# Fitting a minibinder to a DUF6036 surface

The binding site on this bacterial DUF6036 domain-containing protein posed a problem of mixed chemistry: hydrophobic patches lay beside charged side chains. Covering such a patch releases water favorably, but burying a neighboring charge without a partner is costly.

Target sequence: MPSPVAELLRDLATSLDGLDVEWYVFGAQAAIVHGAARLTADVDVTVLLPPAFSRRSLVEALAQFEPRFGDSHFLEHTRVIPVAHTATGIPVDLVLGGPGLEEAFAARAQRRIVEGVDLPVASAEDIVVMKILATRPKDLEDVAAVLSAQHASFDATYTRHTLVVLEQALGQSDLLPVFDRLWSATGGE

Starting 63-residue binder: MKKFTEEEKEFIGFALSYRHERNFLDEYRDIDEEDPESLYDKYGGFLSPDFLPSDETIEEFRR

Backbone model:
């Protein structure tokens, strides 16, 4: 019997692939795909909507999911769309992707098998960038695990470049040192 | 006052939105009986789908 998360992911992928929109899984599920060793029911998905495709149309097209924001005016107008899978009750956080980096994340995403379901999953490098940017302790644990699992294939040069650009844009100097510390711990250069 | 390119603003916009959304979702999942509107003061401007910070907002954030 498929797990509740597998049932959710199958319904989600069927719906999103049917809409002909770019999308990708990120967050904890993507980290697990790339070698993080933990269990989660968290499902995070970014969707890039074409200009004529509305937020409302996306929510309406996801008939097997129900909004978790009731009458909230704030949440009706944000890039984050909390929903729940009706059959399993498991929450899904949908994110409306913007131009620039999220378009690049989508272009670099690759179809991978997650709980038996074929999904576009953000790359290991892009997951590391996102998790370092978020800087929560669980995110940094995931980064360490991903770097260890992906050590031979991981593009540290691309990752450093992205983090340098983010530091320069933010006027900060604390993202690249986190990466370098964790990368060095795996034996990387 | 420094002027930022559109590409720089897109990077900054993503970075600020992404950080705030991760923190918002953590708090939202922990709120038992509170309406998400109560989180507006912390997160509202950063979670707009069209969030693109002005030069002034970027300068203020970088202080």

All structures and binding changes here were computational predictions, not experimental observations. Each design made substitutions in the current lead, the best binder up to that point.

## The long first helix and its neighbors

The first design combined E10K, A15T, Y18S and R62G. Binder E10 had touched target P99, A15 target L133 and L170, and Y18 target F26, M130 and L133, while R62 had hydrogen-bonded to the target backbone at Q168 and A169. With these introduced, predicted affinity fell sharply. No reliable pose emerged, though lost packing and hydrogen bonds were plausible causes.

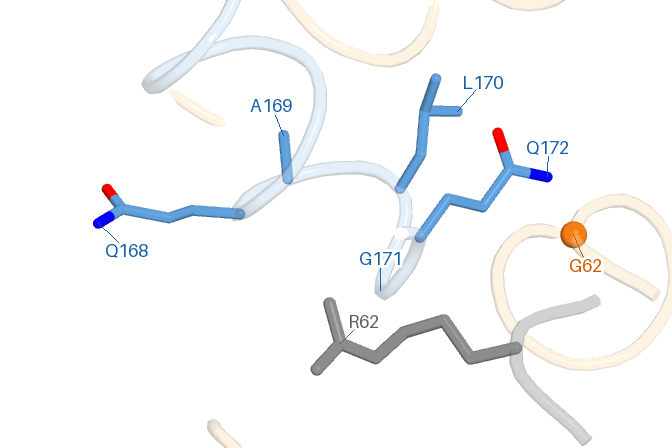
R62G overlaid on the earlier pose near target Q168 and A169, with the old side chain gray, the new residue orange and target residues blue. Only one of the repeated predictions is pictured each time, with dashes for its possible hydrogen bonds; the text follows the consensus of the predictions, so the two can differ.

Next came L16I, N23H, R29K and P36F. Binder L16 and N23 had grazed target L170 and R136, respectively; R29 had paired with target D42 and D93, and P36 had rested on target L75. Swapped in, the set boosted predicted binding and became the current lead. K29 held no steady contact, but H23 hydrogen-bonded to the target's A134 backbone and F36 met target H73, F74 and H77. The added rings may have covered more surface.

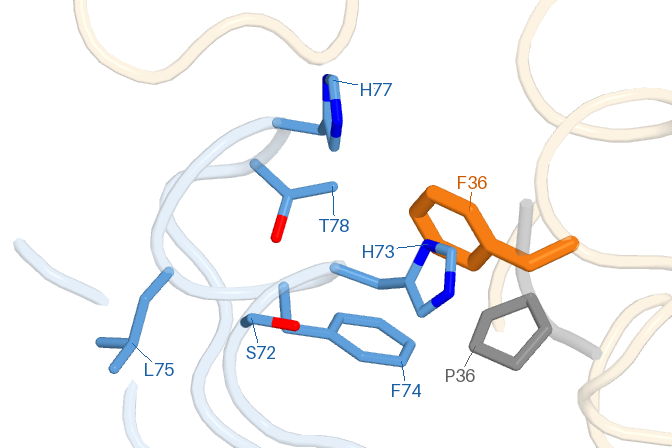
P36F beside target H73, F74, L75 and H77.

F14Q, R22L and Y28L followed. Binder F14 had contacted target L101, E102, F105 and L133, R22 had formed a salt bridge with target D44, and Y28 had touched target F69 and F74. Modelled binding improved, and all three were carried forward. Q14 made little contact, but L22 settled against target M130, L133 and A134, and L28 against target F69 and P82. Leucine perhaps suited the nonpolar surroundings of position 22 better than arginine.

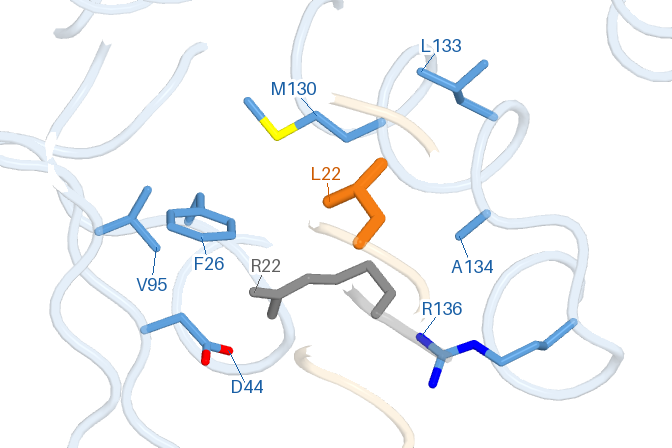
R22L among target F26, D44, M130 and L133.

## The target's strands and flanking patches

L25R and Y40L replaced a leucine lying on target F26, V80, D93 and V95 and a tyrosine on target F74 and T78. The pair was predicted to render the binder far less potent. R25 gained salt bridges to target D44 and D93, while L40 lost target F74. The new ion pairs may not have repaid the cost of burying charge.

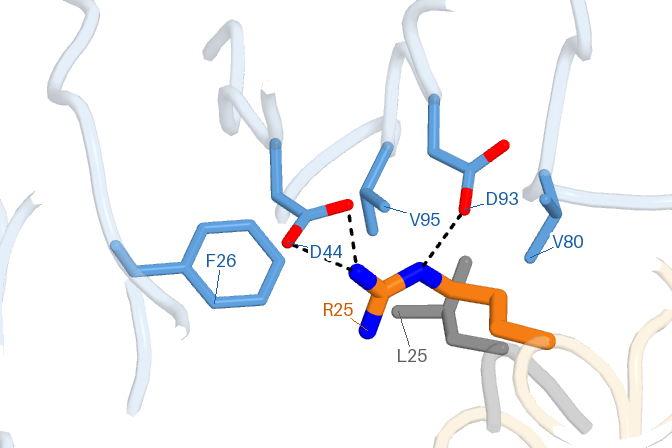
L25R beside target F26, D44, V80 and D93.

Another design carried R19M, E21D, F36V and P49T. Binder R19 had hydrogen-bonded to target L133 and Q172, E21 had paired with target R79, F36 had covered target F69, F74 and P82, and P49 had made only glancing contact. Predicted engagement faded greatly. Without a dependable pose, lost polar bonds and aromatic packing remained only suspects.

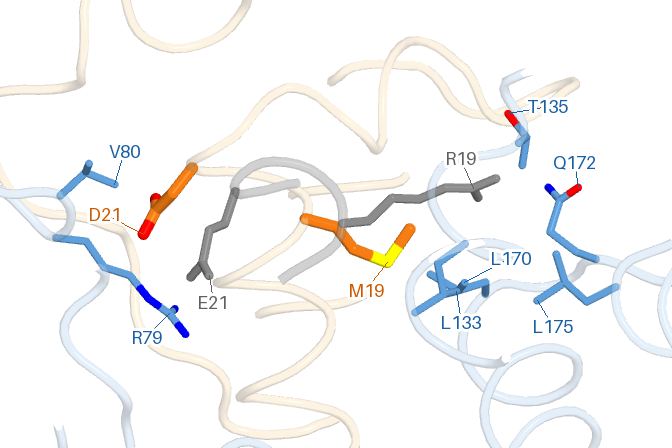
R19M and E21D near target R79, L133 and Q172.

L22K, I31L and F36L altered the leucine on target M130, L133 and A134, an isoleucine brushing target F69, and the ring beside it. With these introduced, computed affinity dropped steeply. K22 still lay against target M130 and A134, suggesting a charge in unsuitable surroundings, although the smaller L36, on target F69, F74 and L75, could also have contributed.

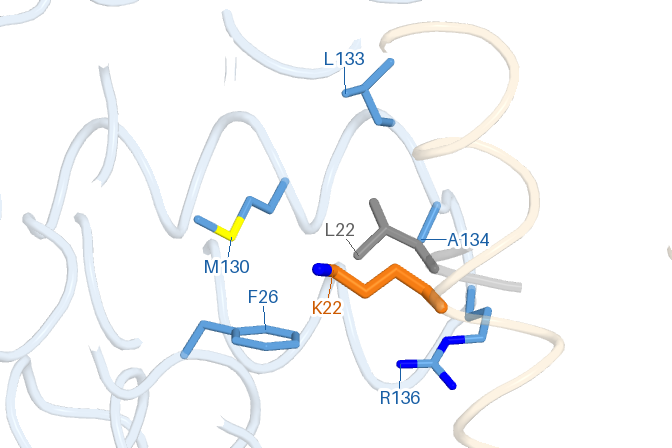
L22K among target F26, M130, A134 and R136.

A15S, Y18D, E33I and F36M came together. Binder A15 had touched target L170, Y18 the target patch around F105 and L133, and both E33 and F36 target F69. Placed in the current lead, they severely impaired predicted binding. The pose was uncertain, but aspartate against a largely nonpolar patch was a plausible liability.

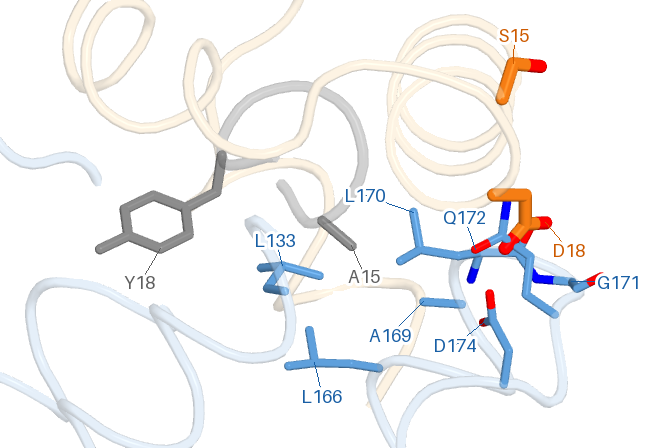
Y18D and A15S overlaid on the earlier pose near target L133, L166 and L170.

E21P, D26N, E33D and F36Q changed the binder's salt-bridge partners for target R79 and R136, plus two residues on target F69. Modelled binding suffered badly, and no trustworthy pose remained. Proline may have disrupted the long helix, compounding the loss of two charges and a ring.

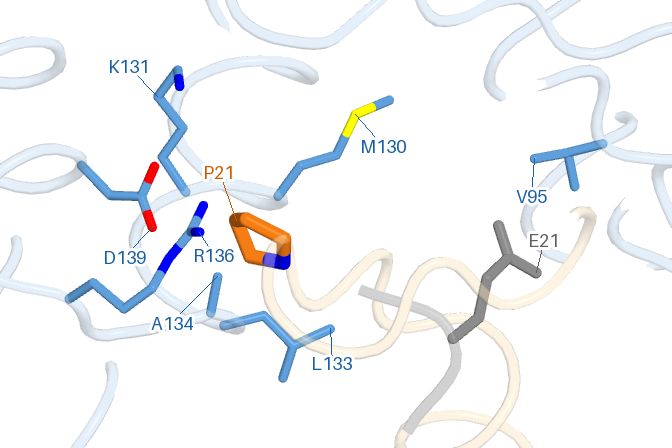
E21P overlaid on the earlier pose, with target V95, M130 and L133.

R19A and L25Q removed the arginine bonded to target L133 and Q172 and the leucine on the target's strands. They were expected to leave the binder much less potent. The complex could not be placed reliably, but losing arginine's hydrogen bonds and making a hydrophobic contact polar could each have hurt.

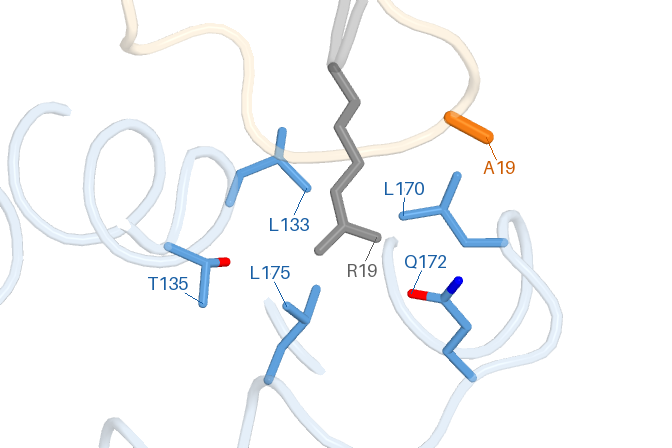
R19A overlaid on the earlier pose near target L133 and Q172.

Next were Q14V, H23M and K29R. Binder Q14 had skimmed target P99 through L101, H23 had bonded to the target's A134 backbone, and K29 by now paired with target D44 and D93. Predicted engagement remained about steady, so the current lead stayed. M23 lost contact, while R29 paired with target D42 and D44, suggesting that either basic residue could serve there.

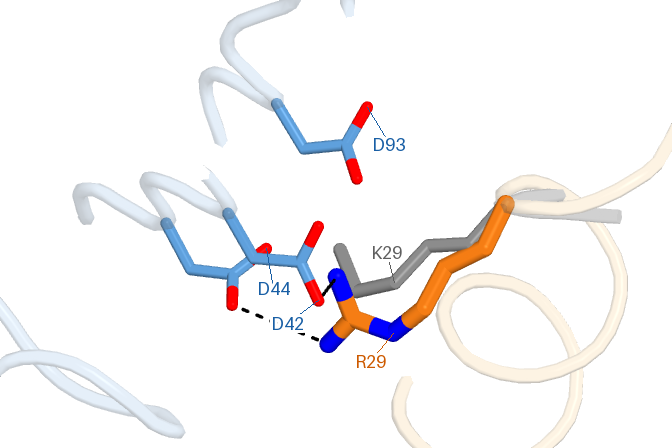
K29R facing target D42, D44 and D93.

L25W and E33D enlarged the leucine on target F26 and the strands and shortened the glutamate on target F69. With both introduced, predicted affinity fell. D33 kept its contact, but W25 exchanged target F26 for P82, and binder R19 and L22 lost target L133 and M130, respectively. The bulky ring may have displaced the helix.

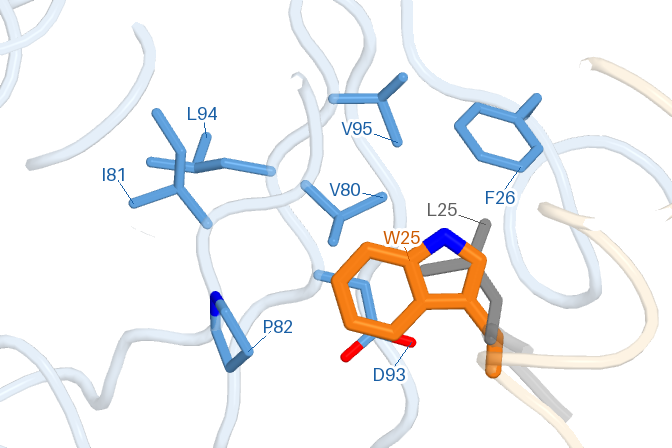
W25 from the L25W substitution, with target F26, V80, P82 and V95.

## Around target R79 and L133

F11I, Y18L, Y40E and L47M were tried together. Binder F11 had touched target L101, V165 and A169; Y18, target L101, E102, F105, M130 and L133; Y40, target F74 and T78; and L47, the target's R79 backbone. Swapped in, they left predicted binding essentially unaltered and were not kept. The first three positions lost contacts, while M47 retained the backbone hydrogen bond and added target V80, perhaps compensating.

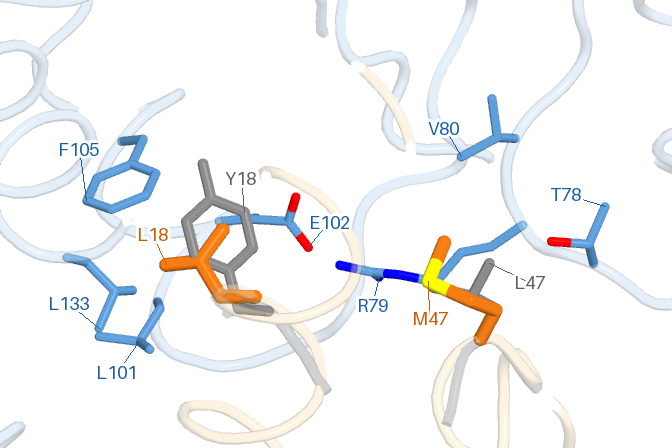
Y18L and L47M with target R79, V80, F105 and L133.

Y18L then returned with E21T. Near the tyrosine's patch, binder E21 had paired with target R79 but also sat close to the negative target E102. For this pair, computed binding improved, giving a new lead. L18 touched target F105 and L133, and T21 hydrogen-bonded to target R79 while resting on target V95. Relief of charge repulsion was a reasonable explanation, though neither substitution was tested alone.

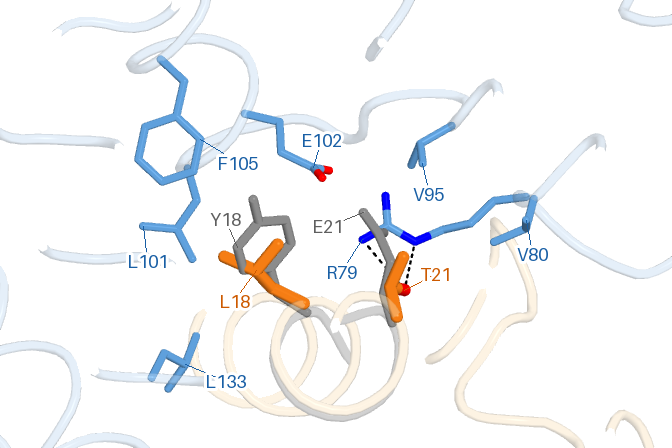
Y18L and E21T near target R79, V95, E102 and F105.

A15V, L18N and P49L changed residues that had touched, respectively, target L170, target F105 and L133, and target T78 and R79. The binder was predicted to be about equally potent, and the current lead stood. V15 added target L166 and A169, N18 hydrogen-bonded to target E102, and L49 moved to target L96. These gains possibly balanced losses such as binder S17's bond to target R79.

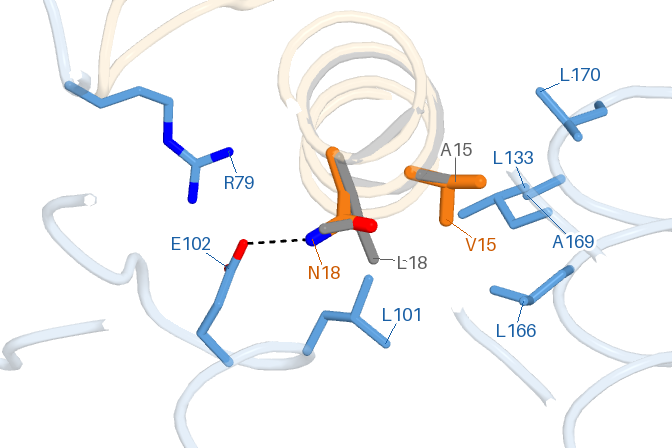
L18N and A15V near target E102, L133, L166 and L170.

## The rim of the interface

H20E, D32G, E33G and E34K mostly concerned a binder loop; only E33, on target F69, had made steady contact. This variant's predicted engagement intensified, and it became the current lead. G33 merely brushed target F69 and the others held no steady contact, so direct contacts did not explain the gain. Loop flexibility or altered charge may have mattered.

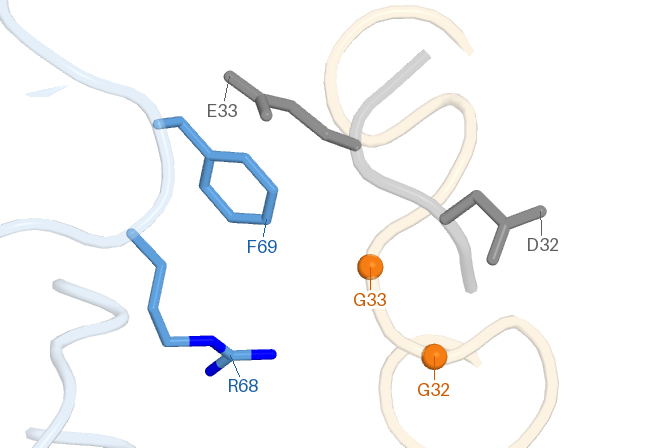
E33G and D32G near target R68 and F69, with the old binder overlaid on the new pose.

E6Q, A15V, D35E and E37D followed. Binder A15 had touched target L170 and E37 target F74, while the others had no steady partner. With these introduced, modelled affinity fell. D37 kept its contact and V15 again added target L166 and A169, but binder L22 and H23 lost contacts with target L133. Since A15V had also appeared in a neutral design, the cause remained unclear.

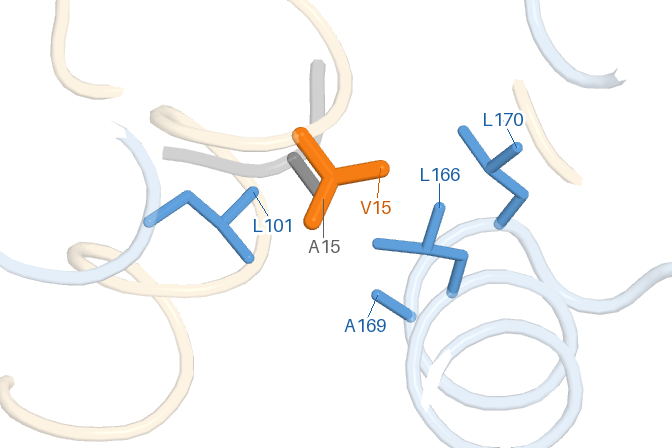
A15V beside target L166, A169 and L170.

## The whole interface

The best design, predicted to bind far better than the start, carried F14Q, L16I, Y18L, H20E, E21T, R22L, N23H, Y28L, R29K, D32G, E33G, E34K and P36F.

Its sequence: MKKFTEEEKEFIGQAISLRETLHFLDELKDIGGKDFESLYDKYGGFLSPDFLPSDETIEEFRR

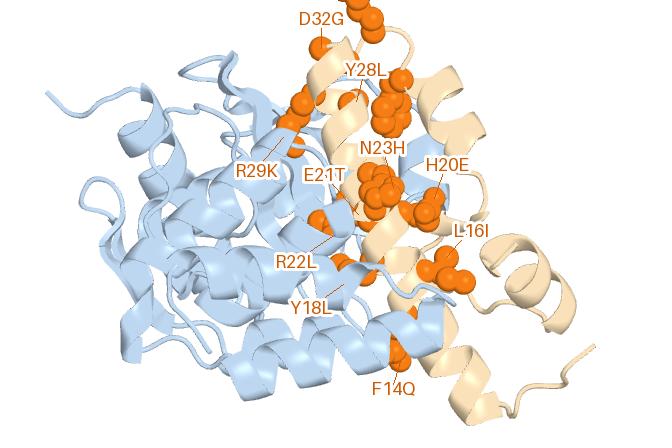
The final complex, with the target pale blue, the binder pale orange and side chains that differ from the start as orange spheres.

Because substitutions came in groups, each preference remained an inference. The predictions favored a hydrophobic center, with binder L22 and L25 covering target F26, V80, M130 and L133, and an aromatic F36 near target F69. Around it they favored polar partners: a neutral T21 for target R79, lysine or arginine at 29 for the target's aspartates, and a retained R19 beside target L133. Binder position 18 accepted tyrosine, leucine or asparagine.

The predictions disfavored designs with positive charge at binder position 22; charged, polar or oversized side chains at 25; serine or aspartate at 18; proline or aspartate at 21; or a nonaromatic residue at 36.